Side-chain edits to a helical minibinder against an arginine repressor

The surface covered by the binder consisted mainly of a patch of β-strands, bordered by a helix and by a loop carrying a glycine and a histidine. It belonged to the arginine repressor from Hoylesella, and the sequence used may represent only one domain of that protein.

Target sequence: MGTRNRRIEALKTAIAQQELGSQEEILQAIAKRGFVVTQASLSRDLRLLRAVKVLGKNGRKVYELPDESSYKRVSQSRSTLEMPLTTGFESIHFSGNIAVIRTKPGYAASIAHHIDNSGVPEILGTIAGHDTIFALLTAGTMPAEAFKALTQIIPDLEQQ

The starting design was a 63-residue minibinder that laid two helices across this surface.

Starting sequence: MTVEEMIELMASTAERFQRSVKRIREAGDEDVPEEIRELTRIYRAMMRRNMRRLRRLIREEAQ

All structures and all effects on binding described here came from a predictive model, and none was measured in the laboratory. At each step a script edited the incumbent, meaning the best design so far, and the variant was compared with it.

Step 1 combined L to M at position 9 with R to M at position 53, and the variant underperformed the starting design by a wide margin in silico. Binder L9, in the first helix, had packed on G129 and H130 of the target loop, while binder R53, in the second helix, had packed on H130. Both methionines kept these partners, so the contacts did not explain the loss, and neither edit could be blamed individually. The starting design remained the incumbent.

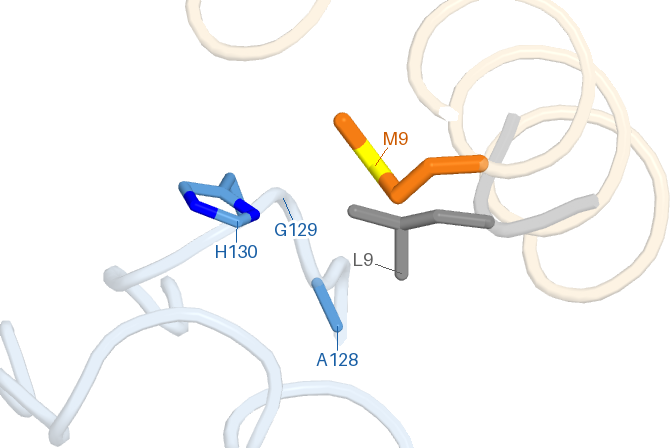
L to M at position 9 beside target A128, G129 and H130, with the old side chain gray, the new one orange and target residues blue, as in all the close-ups. Here and below, any dashes link polar atoms that lie close in one sampled model; some don't hold up in repeat predictions, and the text doesn't count them.

Step 2 paired A to S at position 27 with M to L at position 46. It underperformed severely in silico and was discarded. Binder A27, in the first helix, had no stable contact with the target, whereas M46, in the second, had lain across target I127, A128, G129, T132, I133 and F134. The variant could not be placed on the target with confidence. Leucine is shorter and branched, and may have been unable to follow a surface that suited the flexible methionine, although the serine was not tested separately.

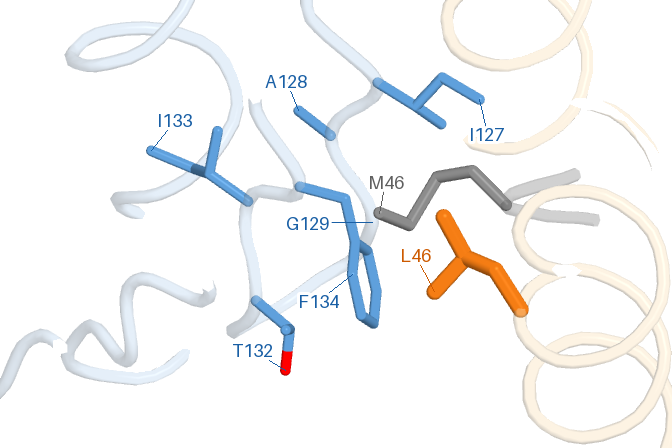
M to L at position 46, with target I127, A128, G129, T132, I133 and F134.

In step 3, D to T at position 31 and E to F at position 35 together underperformed the incumbent heavily in silico. Both acids sat early in the binder's second helix. D31 had hydrogen-bonded to target S43, and E35 had formed a salt bridge with target R47 while packing on L124. No reliable binding mode emerged for the variant, which was dropped. Removing negative charge and adding a bulky ring at this polar margin was a plausible cause, but the two edits could not be disentangled.

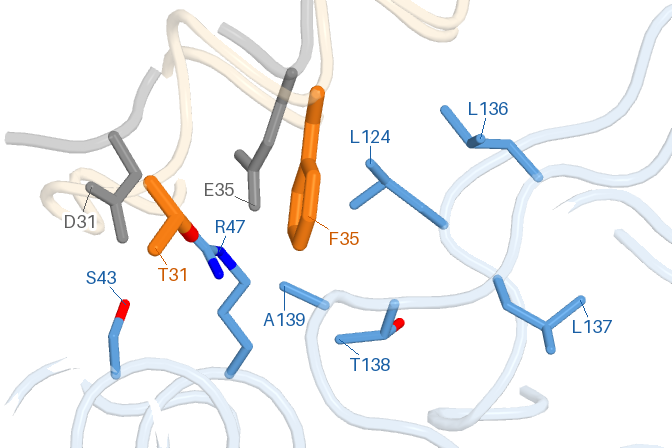
E to F at position 35 and D to T at position 31, laid onto the earlier pose near target S43, R47, L124 and L136.

Step 4 made a single edit, L to V at position 9, which outperformed the incumbent in silico. Valine packed on target G129 and H130 just as leucine had, so the gain involved no new partner. Glycine leaves its backbone exposed to close approach, and a compact hydrophobic side chain may have fitted this loop more comfortably than a longer one. The V9 design became the incumbent.

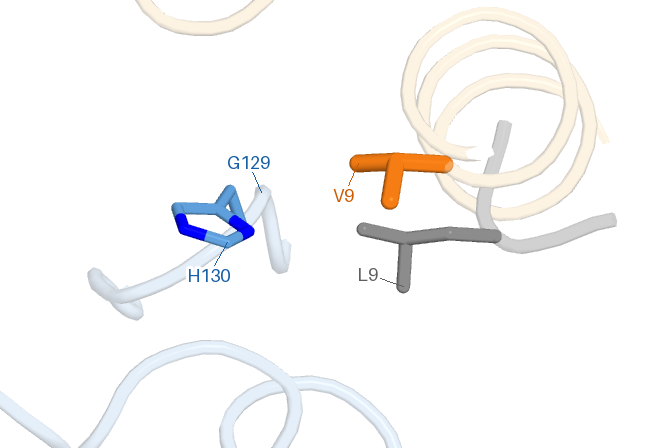
L to V at position 9, next to target G129 and H130.

Step 5 introduced L to I at position 39 and I to Q at position 42, and the pair underperformed by a large margin in silico. In the incumbent's second helix, L39 packed on target G125, I127 and L136, and I42 on I98, I127, F134 and L136. The model found no trustworthy pose for the variant. A glutamine amide would have few hydrogen-bonding partners among those nonpolar side chains, though the altered branching at position 39 could also have contributed. Neither edit was kept.

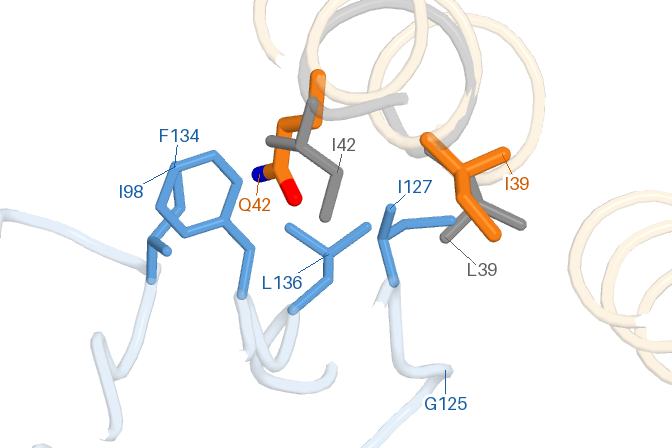
I to Q at position 42 and L to I at position 39, laid onto the earlier pose with target I98, G125, I127, F134 and L136.

For step 6, the edits were D to Y at position 29 and E to P at position 38. The variant strongly underperformed in silico, leaving the incumbent in place. Binder D29, in the loop between the helices, had formed a salt bridge with target K53, and E38, in the second helix, had hydrogen-bonded to target N97 and packed on L136. The new placement was too uncertain to read contacts from. Proline cannot donate a backbone hydrogen bond and may have distorted the helix, but a role for the tyrosine was not excluded.

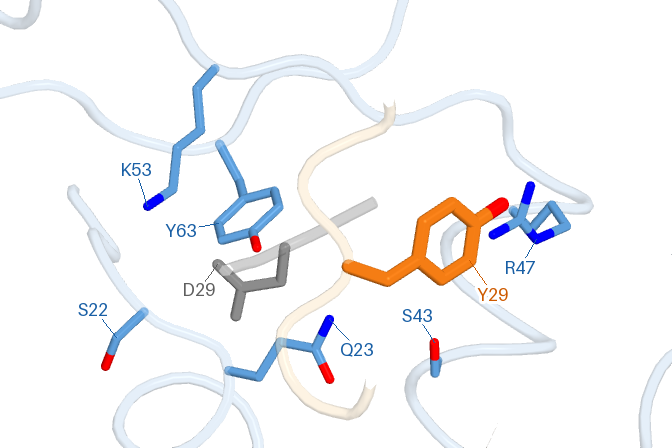
D to Y at position 29, laid onto the earlier pose near target S43, R47, K53 and Y63.

Step 7, F to L at position 17, underperformed the incumbent greatly in silico and was not retained. Binder F17, in the first helix, had packed on target I127, and leucine still did so. However, binder L39 lost its own contact with I127. This suggested that the aromatic ring helped organize the packing of both helices around that residue, and that a smaller hydrophobic side chain could not do the same job.

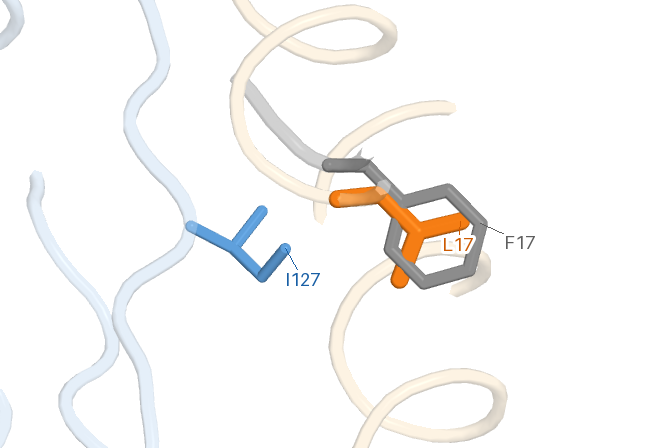
F to L at position 17, against target I127.

With I to R at position 42 alone, step 8 underperformed drastically in silico. The isoleucine had occupied the patch formed by target I98, I127, F134 and L136, and with arginine the binder no longer had a credible pose. Burying a long, charged side chain among nonpolar groups was probably too costly, a reading consistent with the glutamine variant of step 5. I42 was retained.

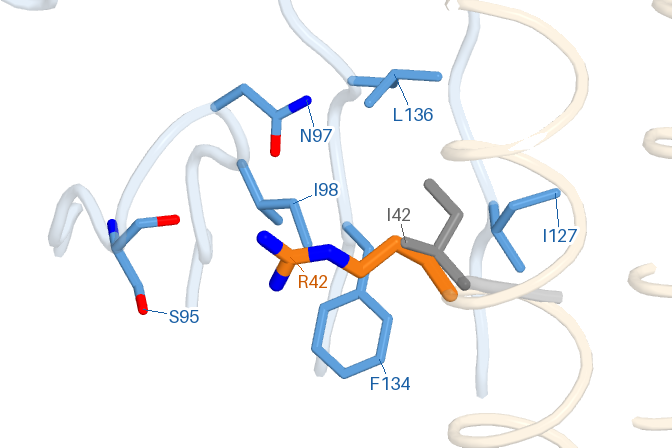
I to R at position 42, laid onto the earlier pose among target N97, I98, I127, F134 and L136.

Step 9 joined A to P at position 27 with N to Q at position 50, and it underperformed in silico. Neither alanine nor proline at binder position 27 engaged the target consistently. N50, in the second helix, had only grazed target G129 and H130, and the longer glutamine also brushed A128. Meanwhile, binder M46 stopped packing on target I133, and binder R49 on T132. Either crowding by glutamine or a proline-induced shift could have loosened this region. The incumbent stood.

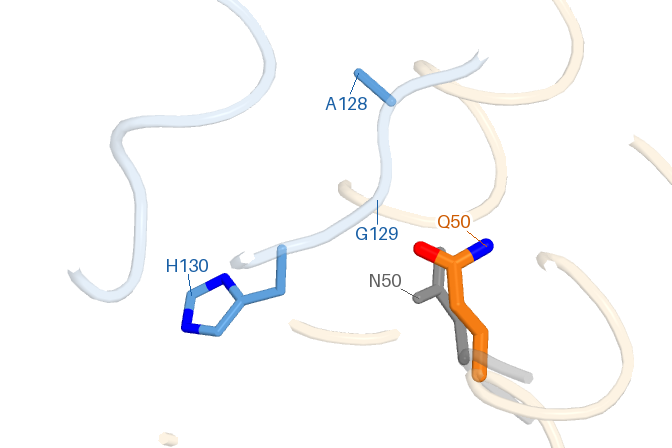
N to Q at position 50, near target A128, G129 and H130.

Step 10 tested S to A at position 20, and the result outperformed the incumbent in silico. The serine, in the binder's first helix, had made only glancing contact with target T126, and alanine had no persistent contact. Elsewhere, binder D29 gained packing on target S41 and a salt bridge with target R44, and binder E30 hydrogen-bonded to S41. Binder R16 lost its packing on target H113, and L39 its packing on G125. Alanine favors helices more than serine does, so the benefit may have been indirect. A20 joined V9 in the new incumbent.

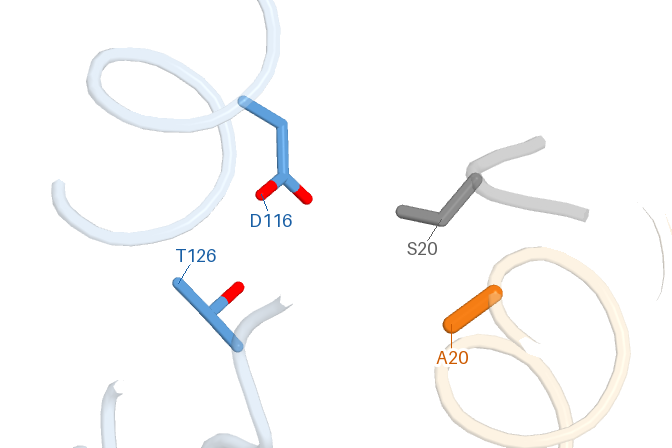
S to A at position 20, with target D116 and T126.

In step 11, D to G at position 29 was combined with R to T at position 53. This variant outperformed the incumbent in silico. Glycine gave up the binder loop's contacts with target S41 and R44, while threonine kept the packing on target H130 but lost the arginine's salt bridge with D131. Binder M6 gained packing on H130, whereas the contacts of E30 with target S41 and of I42 with L136 disappeared. Those salt bridges thus appeared dispensable. Glycine may have relaxed the loop, or threonine may have allowed closer packing around H130, but neither was isolated. Both edits were carried forward.

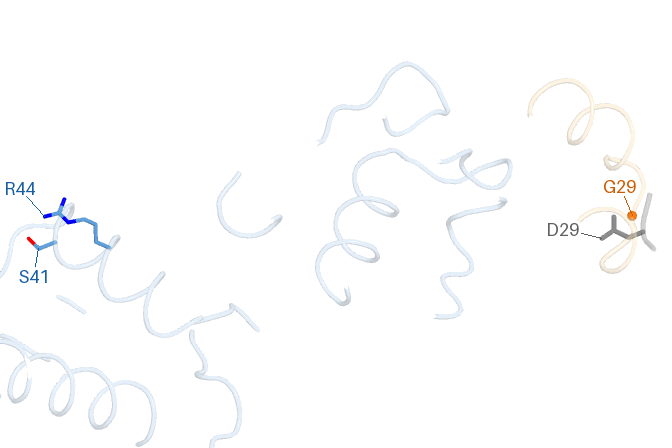
D to G at position 29, near target S41 and R44.

Step 12 brought E to W at position 35 and T to Q at position 53, a combination that underperformed in silico and was set aside. Tryptophan packed on target L124 as glutamate had, and glutamine on target H130 as threonine had. Binder R23 even gained a hydrogen bond to the backbone of L124. The contacts therefore offered no clear cause, although the larger side chains reached no additional partners.

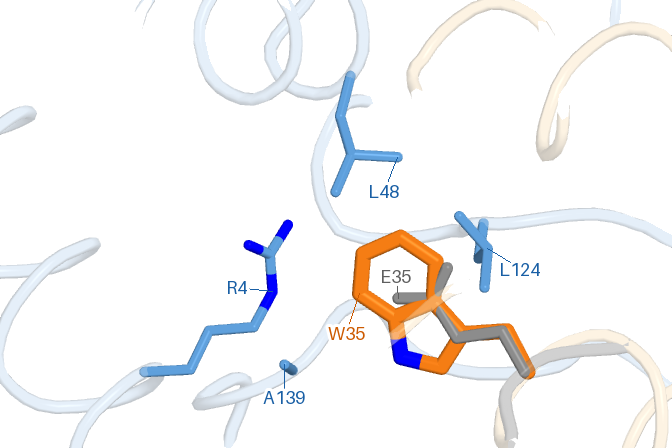
E to W at position 35, with the old binder laid onto the new pose beside target R4, L48, L124 and A139.

Step 13, comprising M to N at position 6 and F to I at position 17, substantially underperformed the incumbent in silico. Both lay in the binder's first helix, where M6 had packed on target H130 and F17 on I127. No dependable pose was obtained. Step 7 made loss of the ring a likely contributor, though the short, polar asparagine may have added to it. Both edits were discarded.

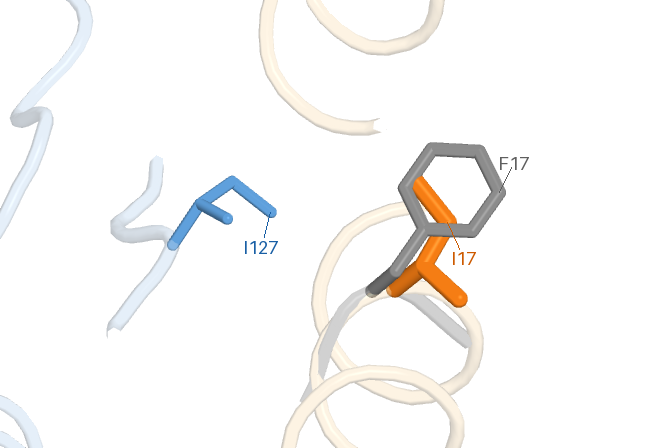
F to I at position 17, laid onto the earlier pose at target I127.

The edit in step 14 was T to F at position 13, and it underperformed sharply in silico. Binder T13 had hydrogen-bonded from the first helix to the backbone of target A128, and the variant could not be docked with any certainty. Phenylalanine lacks the hydroxyl for that bond and was probably too large for such a close approach to the strand. Threonine stayed.

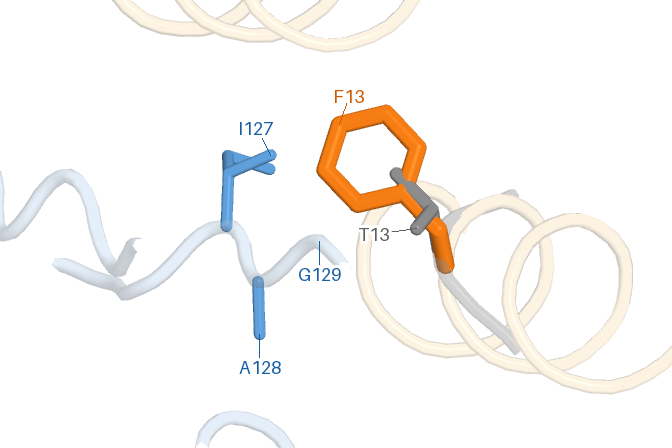
T to F at position 13, laid onto the earlier pose by target I127, A128 and G129.

Step 15 changed L to W at position 39, and the variant underperformed by a wide margin in silico. Leucine had packed on target I127 and L136, whereas tryptophan left L136 and covered G125, T126 and I127. Binder R16 lost its hydrogen bond to the backbone of target A109 and its packing on T126 and I127, bonding instead to the T126 backbone. Binder A45 gained contact with target F134. The large ring appeared to have displaced R16, and the edit was not kept.

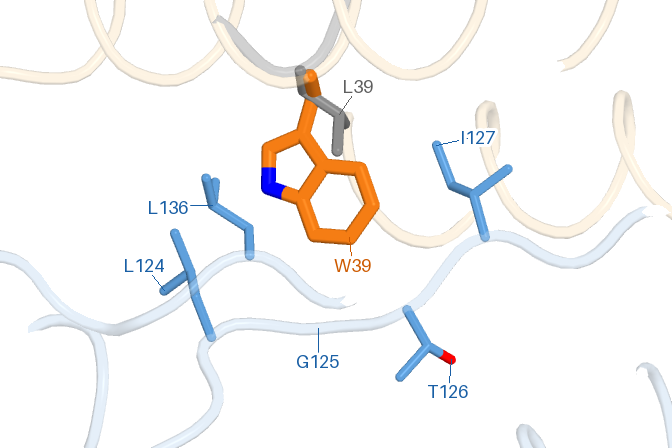
L to W at position 39, with the old binder laid onto the new pose alongside target L124, G125, T126, I127 and L136.

In step 16, E to D at position 35 performed about level with the incumbent in silico. Aspartate preserved the packing on target L124 and added salt bridges with target R4 and R44. Binder E34 also paired with target R4, binder R41 hydrogen-bonded to target N97, and binder I42 regained L136. The additions brought no net advantage, perhaps because exposed charge pairs compete with water. The incumbent was unchanged.

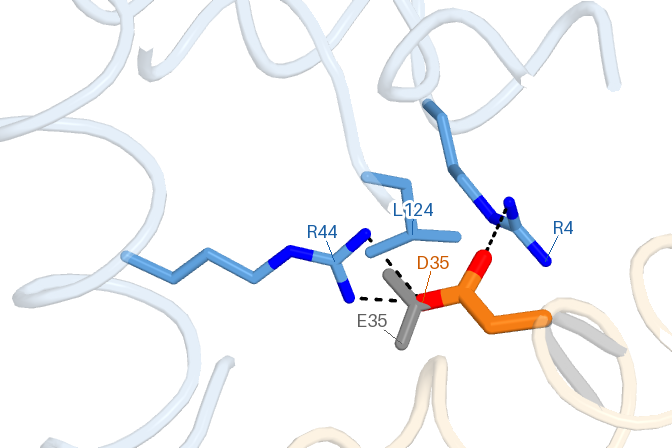
E to D at position 35, with the old binder laid onto the new pose near target R4, R44 and L124.

The best design overall was the one from step 11, carrying L to V at position 9, S to A at position 20, D to G at position 29 and R to T at position 53. It far outperformed the starting design in silico, and its interface was predicted with confidence.

Final sequence: MTVEEMIEVMASTAERFQRAVKRIREAGGEDVPEEIRELTRIYRAMMRRNMRTLRRLIREEAQ

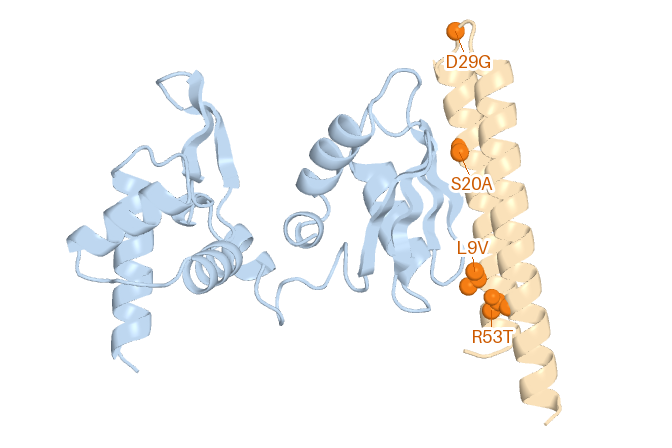
The final complex, with the target pale blue, the binder pale orange and side chains that differ from the start as orange spheres.

The predictions favored a closely fitted hydrophobic center around target I127, F134 and L136, supplied by an aromatic F17, a medium-sized L39 and a nonpolar I42 on the binder. The flexible M46 and the ring of Y43 also packed there, although neither was edited alone. Beside this center, binder T13 offered a small hydrogen-bonding side chain to the A128 backbone, and R16 reached target A109 and D116. Compact residues were favored at binder positions 9 and 20, as was the pairing of G29 with T53, and either acid served at position 35. The predictions argued against charge at position 42, large rings at 13 or 39 and loss of the ring at 17. Helical prolines and bulky aromatics at 35 were also disfavored, though seen only in paired edits, and extra peripheral salt bridges gave no computed benefit in themselves.